# Editing a minibinder against UPF0102 protein AUK12_02050

The target is the bacterial UPF0102 protein AUK12_02050.

Target sequence: MDSTGSFGEKEAEKYLTKIGYSILYRNFRSRFGEIDIIAKNGGQVVFVEVKTRTQEMFGTPLEAITPQKIRKIIKTAQYYILRNNISDYRFDAIEVQLGAREILINHIKNITF

Starting binder sequence: MSAKEIFLNESSYNYFREQGLRDDEEITFTVVDYPRGGSPVTERVTYTAKEFYEAVERYLRSQ

Here is the predicted structure of the unmutated complex.
Amino acid sequence: MDSTGSFGEKEAEKYLTKIGYSILYRNFRSRFGEIDIIAKNGGQVVFVEVKTRTQEMFGTPLEAITPQKIRKIIKTAQYYILRNNISDYRFDAIEVQLGAREILINHIKNITF
Amino acid sequence: MSAKEIFLNESSYNYFREQGLRDDEEITFTVVDYPRGGSPVTERVTYTAKEFYEAVERYLRSQ
Repeated sequence: MDSTGSFGEKEAEKYLTKIGYSILYRNFRSRFGEIDIIAKNGGQVVFVEVKTRTQEMFGTPLEAITPQKIRKIIKTAQYYILRNNISDYRFDAIEVQLGAREILINHIKNITF
Repeated sequence: MSAKEIFLNESSYNYFREQGLRDDEEITFTVVDYPRGGSPVTERVTYTAKEFYEAVERYLRSQ
């Protein structure tokens, strides 16, 4: 995992914390995949995928999360959901864009419908 | 707590220190919230590099 991705995950975590979410787990893994951040907003558990883009990638349209990627995230989340008896949850994405004179966070809620 | 403090952290500090900015160059932080079924909400804050470094240092001391 490169340092740019780790930086983006740290920024996403700070953002979530500052807007009132609690962080439950970081880099949760299963044999089906990985979830970058598991957080809680009020009574709702939020599974978060983080994407980091650098200045070299600026101007590229936000890459849509593929149905295949969504399925892997859901399978990994189901593992966590069952173990922790979670009944109220959602899936979000956070894109962190890094430039020489800016940081931009895009928080996309409810990416799985 | 205000979204202005989201970026007052050591990681962002070190990132911009590496960019070689002059004290008067501006750093922009933007957060865009995309709700399902609604309009995006944008917050933006701008610091000069000097202001940003001083703000981070002050914030970290107060923790």

All structures and binding effects here are model predictions, and experiments might show something different.

## Candidate 1

Q: If Glu5 to Arg, Phe7 to Ile and Phe29 to Gly were adopted in the starting binder, would they be worth keeping?

A: No, predicted binding declines sharply, and the binder has no reliable placement. Phe7, in its first helix, and Phe29, in its first strand, originally cover target Ile103, with Phe7 also reaching Ile105. Removing both rings probably strips this hydrophobic patch of its partners. The start remains the running best.

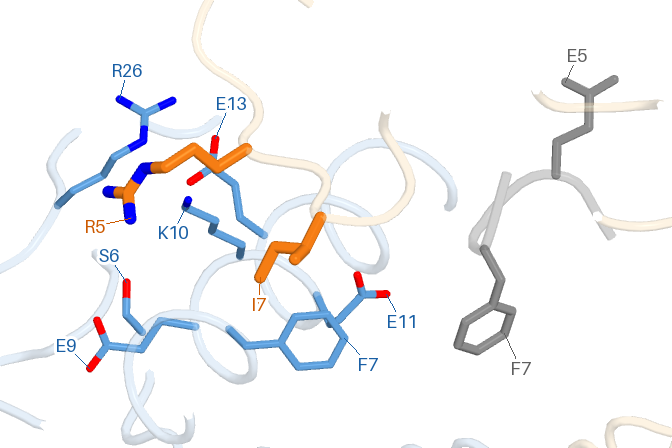
Phe7 to Ile and Glu5 to Arg, laid onto the earlier pose, with old side chains gray, new ones orange and target residues, including Phe7, Lys10 and Glu11, blue. Throughout, dashed lines are the polar contacts of just the one model drawn; the text follows the consensus of the predictions, so the two can differ.

## Candidate 2

Q: What is the expected affinity change with Phe7 to Ala, Tyr15 to Gln and Thr30 to Trp?

A: A large decrease, again without a dependable pose. In the running best, the binder's second-helix Tyr15 rests against target Phe7, Leu98 and Gly99 and hydrogen-bonds to the Gly99 backbone. Binder Thr30 pairs with the target's strand beside Leu104. Lost aromatic packing or a bulky tryptophan could each be responsible.

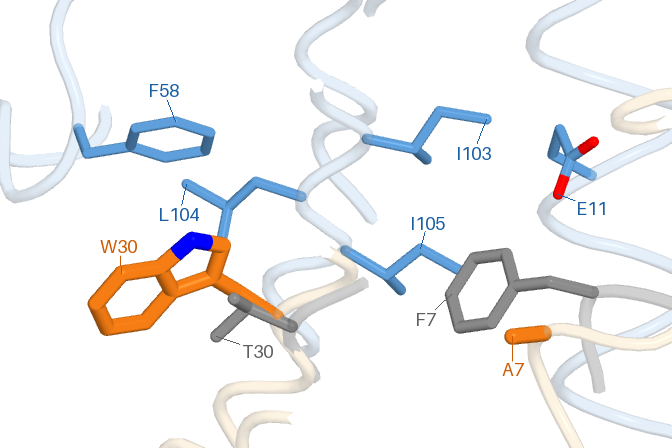
Thr30 to Trp and Phe7 to Ala, with target Ile103, Leu104 and Ile105.

## Candidate 3

Q: Do Glu26 to Trp, Thr30 to Leu and Tyr34 to Gln make this binder stickier?

A: No, it is predicted to be less sticky. Binder Tyr34 lies along target Asn106, His107 and Ile108. Glutamine keeps the backbone bonds and Ile108 contact but trades the other packing for a hydrogen bond to Asn106. Leu30 retains threonine's contacts, and position 26 still only grazes target Arg101, so the cause is unclear.

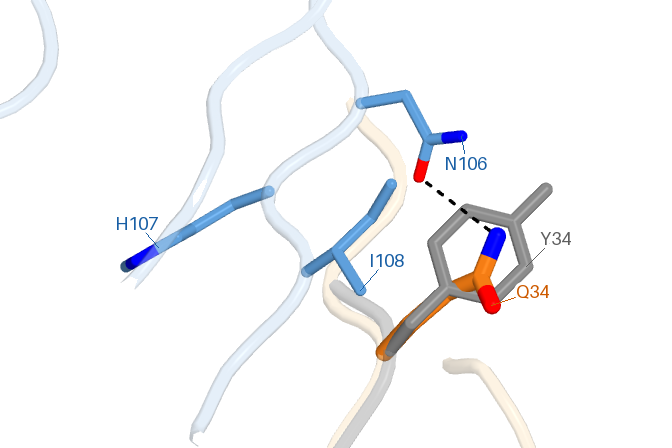
Tyr34 to Gln, with target Asn106, His107 and Ile108.

## Candidate 4

Q: Would Asn9 to Leu, Phe29 to Leu and Val32 to Leu be worth keeping for binding?

A: No, modelled binding falls steeply. Leu9 gains contact with target Lys14, Leu32 reaches target Leu104 and Asn106, and Leu29 still meets target Ile103. However, binder Phe16, Tyr34 and Arg36 lose hold of target Ala100, His107 and Phe113, respectively. Local gains may come at the expense of the overall fit.

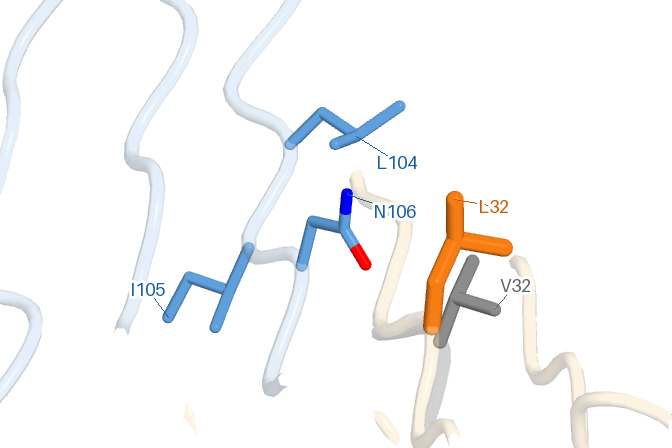
Val32 to Leu, with target Leu104, Ile105 and Asn106.

## Candidate 5

Q: What affinity change is expected from Glu25 to Gln, Thr30 to Ala and Asp33 to Ala?

A: A large decrease. Binder Glu25 and Asp33 form salt bridges with target Arg101 and Lys109, near opposite ends of the paired strands, and the neutral replacements lose both. Ala30 keeps its backbone bonds but no longer touches target Leu104. Backbone pairing alone seems insufficient.

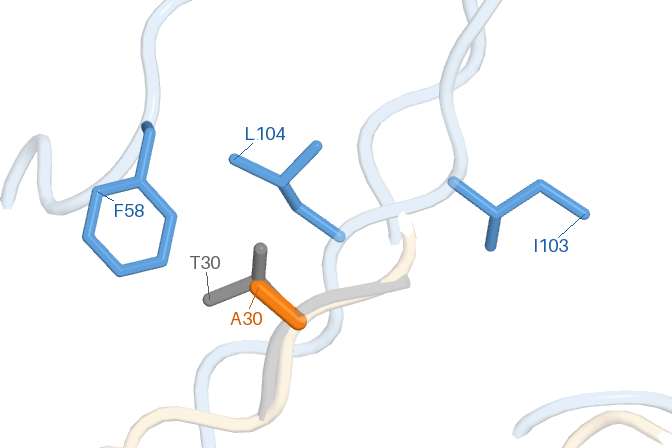
Thr30 to Ala, with target Phe58, Ile103 and Leu104.

## Candidate 6

Q: Is the binder stickier with Met1 to Phe, Phe16 to His and Glu26 to Asp?

A: No, less sticky in the prediction. Phe16, in the binder's second helix, spans target Ala100, Arg101, Glu102 and Ile103, whereas the smaller, more polar histidine meets only Ile103. That lost coverage is a plausible cause. Position 1 also shifts from target Lys18 to Ile19, while position 26 stays peripheral.

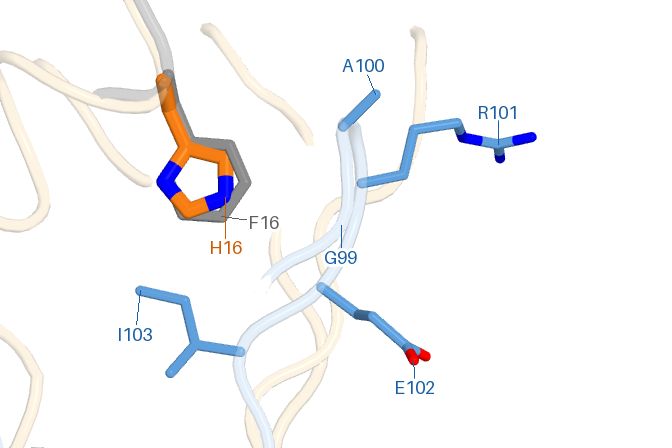
Phe16 to His, with target Gly99 through Ile103.

## Candidate 7

Q: If Ser12 to Thr, Val32 to Thr and Asp33 to Glu were adopted, would they be worth keeping?

A: Yes, predicted binding improves. Thr12 preserves the second helix's hydrogen bond to target Glu11, and Thr32, branched like valine, preserves backbone pairing with target Ile105 and His107. The longer Glu33 keeps the salt bridge to target Lys109 and now also lies against it. That may help, though no edit is tested alone. All three carry forward into the new running best.

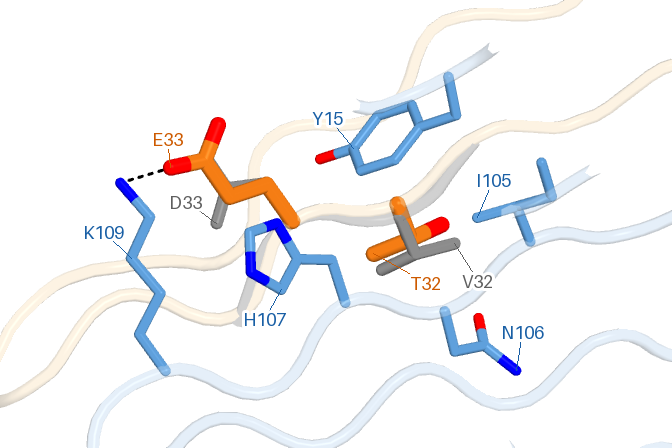
Val32 to Thr and Asp33 to Glu, with target Tyr15, Ile105, His107 and Lys109.

## Candidate 8

Q: What is the expected affinity change for the Leu21 to Lys, Phe29 to Leu and Tyr59 to Phe variant?

A: A decrease. Leu21, in a binder loop, leans on target Arg101. Lysine instead hydrogen-bonds to the target's Ala100 backbone, bringing positive charge near that arginine. Leu29 still touches target Ile103, but binder Phe16 loses target Ala100, as in candidate 4, which shares this leucine. Position 59 remains marginal.

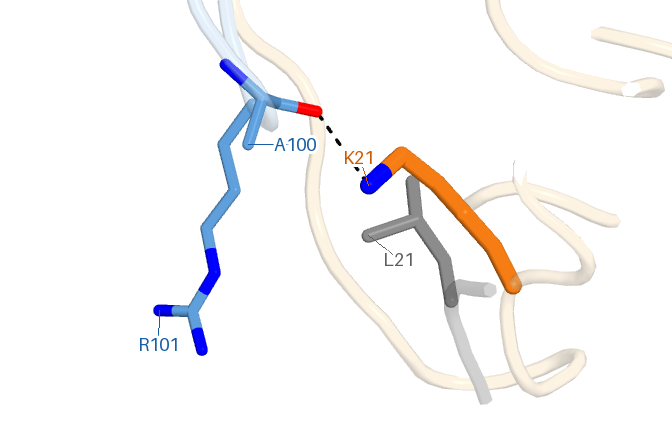
Leu21 to Lys, with target Ala100 and Arg101.

## Candidate 9

Q: Do Phe7 to Met, Thr12 to Lys and Tyr34 to Ile make the binder stickier?

A: No, the model makes it less sticky. Lys12 gains a salt bridge with target Glu11 and reaches Ile103, but flexible Met7 has no lasting contact where phenylalanine covered target Ile103 and Ile105. Ile34 keeps its backbone bonds, with packing only against target Ile108. The new charge pair apparently cannot offset the other changes.

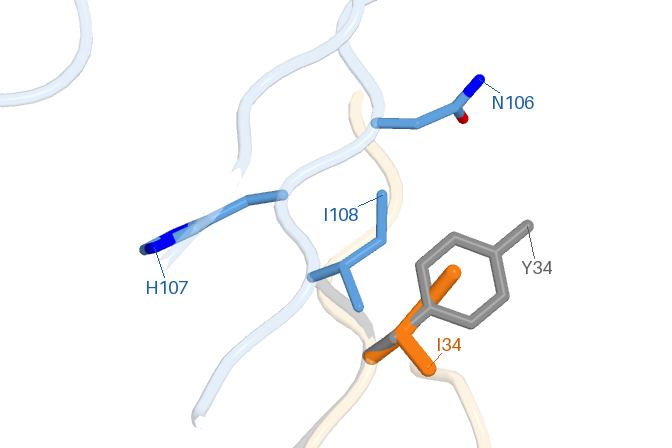
Tyr34 to Ile, with target Asn106, His107 and Ile108.

## Candidate 10

Q: Would adopting Glu5 to Met, Phe16 to Tyr and Val31 to Ile pay off in binding?

A: No, computed binding drops greatly. Met5 gives up the first helix's salt bridge to target Lys18, leaving a backbone hydrogen bond. Tyr16 hydrogen-bonds to the target backbone at Gly99 and Glu102 but stops packing against Arg101 and Glu102, suggesting that a hydroxyl disturbs the ring's seat. Ile31 meets target Tyr15 as valine does.

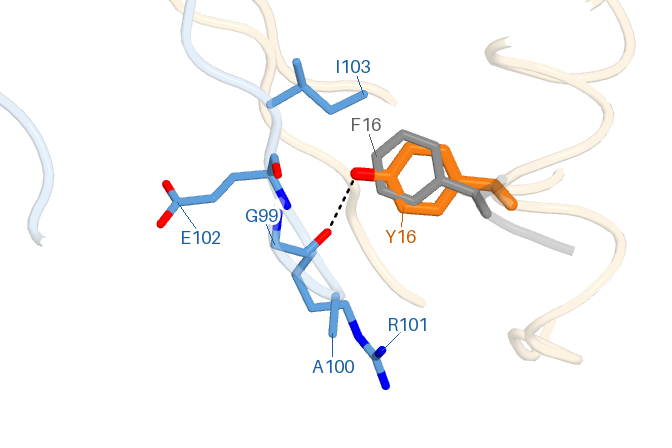
Phe16 to Tyr, with target Gly99 through Ile103.

## Candidate 11

Q: What should happen to affinity with Glu25 to His, Phe29 to Gln and Thr32 to Glu?

A: A large predicted decrease, with no trustworthy bound arrangement. The edits remove the acidic partner of target Arg101, replace a ring beside target Ile103 with a polar group, and put a charge midway along the binder's pairing strand. Any of these could undermine docking.

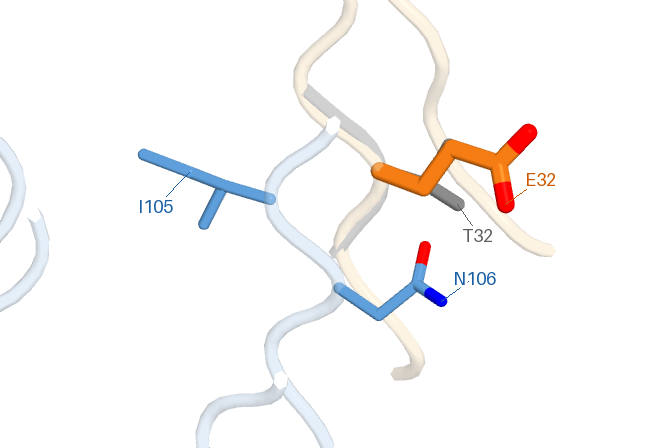
Thr32 to Glu, with target Ile105 and Asn106.

## Candidate 12

Q: Do Glu5 to Asn, Ile6 to Lys and Phe16 to Leu make for a stickier binder?

A: No, a far less sticky one is predicted. Asn5 loses the salt bridge to target Lys18, and Lys6 keeps target Tyr15 but exchanges Lys18 for Ile19. Together they make the first helix more positive beside target lysines, which is probably unfavorable. Leu16 merely brushes target Ala100, giving up phenylalanine's broad coverage.

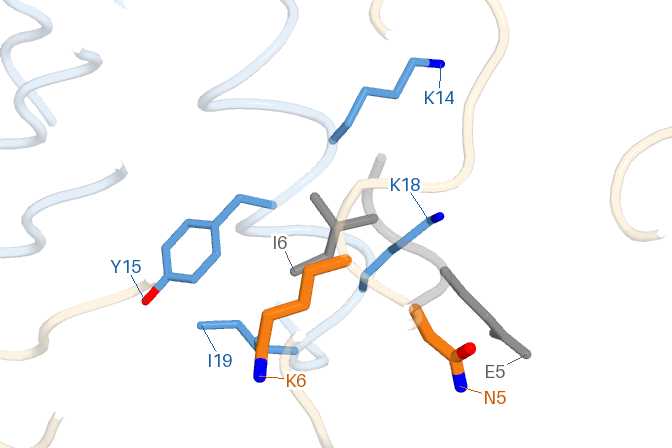
Ile6 to Lys and Glu5 to Asn, with target Lys14, Tyr15, Lys18 and Ile19.

## Candidate 13

Q: If Thr28 to His, Glu33 to Ile and Tyr59 to Leu were adopted, would they be worth keeping?

A: Not especially; predicted binding barely changes. Position 28 bonds to target Arg101 and Ile103 through its backbone, which histidine preserves. Ile33 loses the salt bridge but stays against target Lys109, so packing there may matter as much as charge. Leu59 gives up only a faint contact with target Lys18. The running best is unchanged.

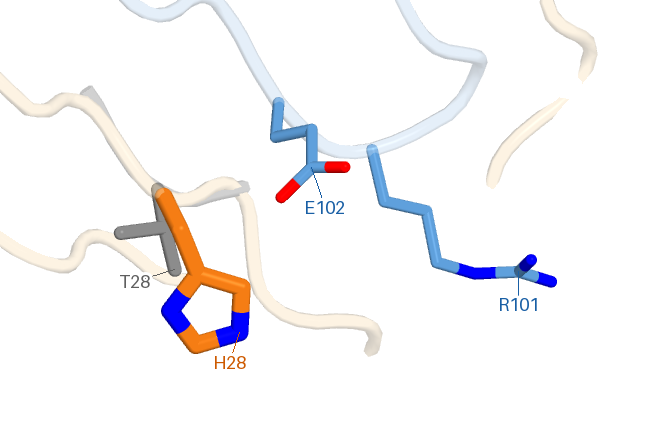
Thr28 to His, with target Arg101 and Glu102.

## Candidate 14

Q: What is the expected affinity change with Ile6 to Ser, Tyr34 to Lys and Arg36 to Asn?

A: None to speak of. Ser6 still meets target Tyr15 and Lys18, while binder Ala3 and Asn9 gain contacts with target Tyr15 and Glu11. Lys34 loses tyrosine's packing but keeps the backbone bonds, and Asn36 stays against target Asn110, adding a hydrogen bond to its backbone. Gains and losses may cancel, and the edits are not retained.

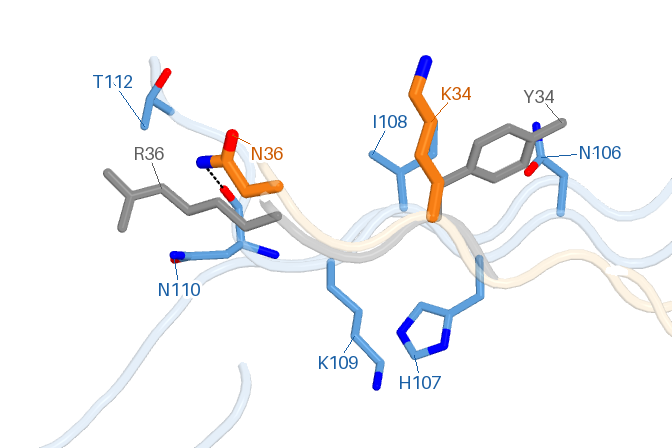
Tyr34 to Lys and Arg36 to Asn, with target Asn106 through Asn110 and Thr112.

## Candidate 15

Q: Do Ser2 to Pro, Ile6 to Ser and Ser11 to Asp make this binder stickier?

A: Yes, it is predicted to be stickier. Asp11, in the second helix, stays against target Phe7 and swaps a hydrogen bond to target Glu11 for a salt bridge with Lys14. Ser6 fits against target Lys14, Tyr15 and Lys18, while Pro2 just skims Lys18. The Ala3 and Asn9 contacts of candidate 14 return, hinting that a small residue 6 lets the first helix settle closer. Credit cannot be divided, and all three edits join the running best.

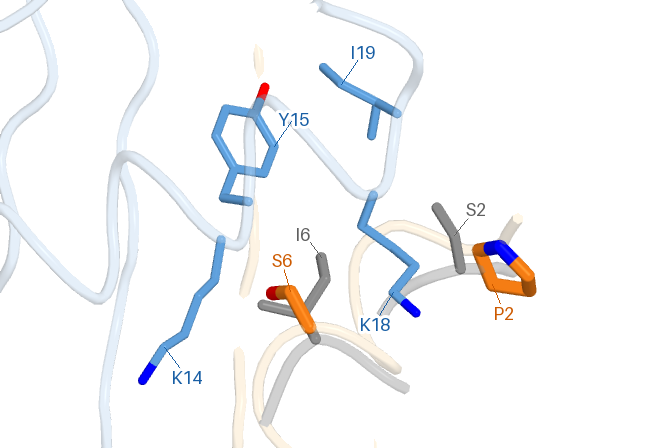
Ile6 to Ser and Ser2 to Pro, with target Lys14, Tyr15, Lys18 and Ile19.

## Candidate 16

Q: Would Ile27 to Lys, Thr32 to Ser and Pro35 to Ala be worth keeping for binding?

A: No, modelled binding declines sharply, and the contacts hardly explain it. Ser32 keeps the backbone bonds, positions 27 and 35 remain at the fringe, and binder Arg36 loses target Asn110. Removing two branched side chains and a proline might loosen the binder's strand.

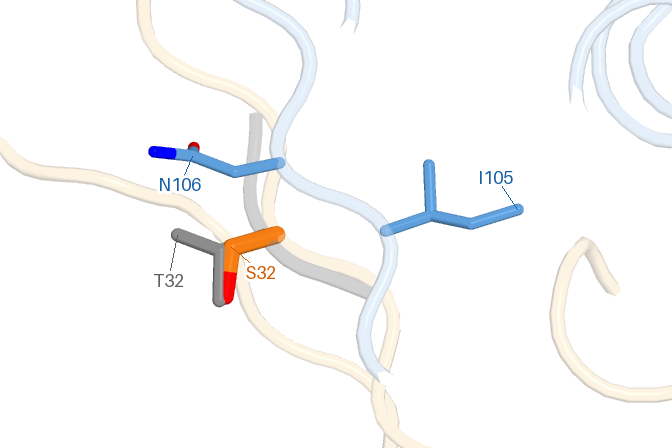
Thr32 to Ser, with target Ile105 and Asn106.

## Candidate 17

Q: What affinity change is expected from Ala3 to Arg, Phe16 to Leu and Arg36 to Gln?

A: A decrease. Leu16 again has only a glancing contact with target Ala100, which supports the case for a broad ring here. Arg3 extends from target Tyr15 to Ile19, but binder Ser6 loses target Lys14. Gln36 hydrogen-bonds to target Asn110 while letting go of Phe113.

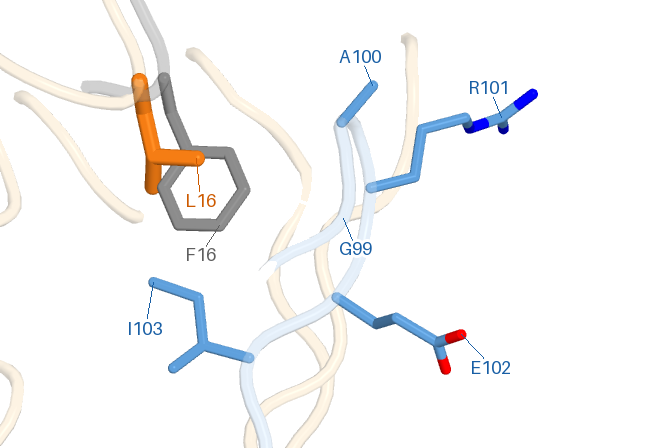
Phe16 to Leu, with target Gly99 through Ile103.

## Candidate 18

Q: Do Ser6 to Val, Phe7 to Asn and Thr32 to Ser make the binder stickier?

A: No, less sticky by prediction. Val6 and Ser32 keep their predecessors' contacts, but polar Asn7 scarcely reaches target Ile103 and leaves Ile105. Binder Met1, Ala3 and Thr12 also lose contacts with the target's helix, suggesting that Phe7 helps position this whole region.

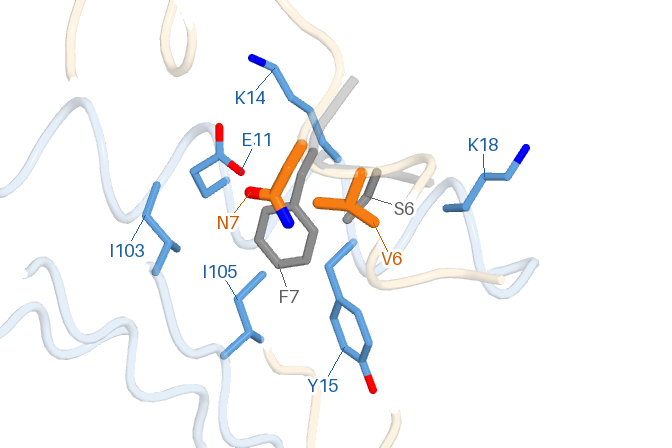
Ser6 to Val and Phe7 to Asn, with target Glu11, Lys14, Tyr15, Lys18, Ile103 and Ile105.

## What this target wants

Candidate 15 is the best design overall, with a confidently modelled interface and far better predicted binding than the start. It carries Ser12 to Thr, Val32 to Thr and Asp33 to Glu from candidate 7, plus Ser2 to Pro, Ile6 to Ser and Ser11 to Asp.

Final binder sequence: MPAKESFLNEDTYNYFREQGLRDDEEITFTVTEYPRGGSPVTERVTYTAKEFYEAVERYLRSQ

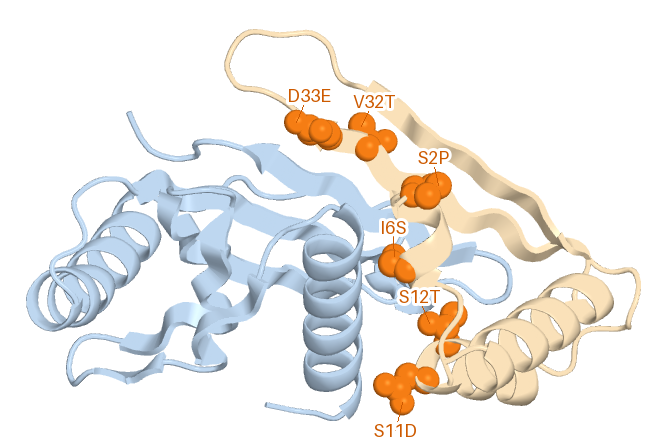
The final complex, with the target pale blue, the binder pale orange and side chains that differ from the start as orange spheres.

Because the edits come in groups, preferences at single positions are inferences. The predictions favor a binder strand, residues 28 to 34, whose backbone pairs with target Arg101 through Lys109. Threonine suits binder positions 30 and 32, and position 33 seems to want a side chain that rests against target Lys109, such as glutamate.

They also favor phenylalanine at binder positions 7, 16 and 29, surrounding target Ile103. Every candidate that replaces one of these fares worse. Binder Tyr15 adds a ring against target Phe7 and Gly99.

Facing the target's helix, the favored combination is a small Ser6, acidic Glu5 and Asp11 near target Lys18 and Lys14, and Thr12 bonding to target Glu11. Binder positions 28, 34, 36 and 59 appear more tolerant of change.

The predictions argue against shrinking the phenylalanines or making them polar, removing the acids at binder positions 5 and 25, and adding positive charge beside the target's lysines and Arg101. New contacts seem of little value when they displace the packing that already holds the interface together.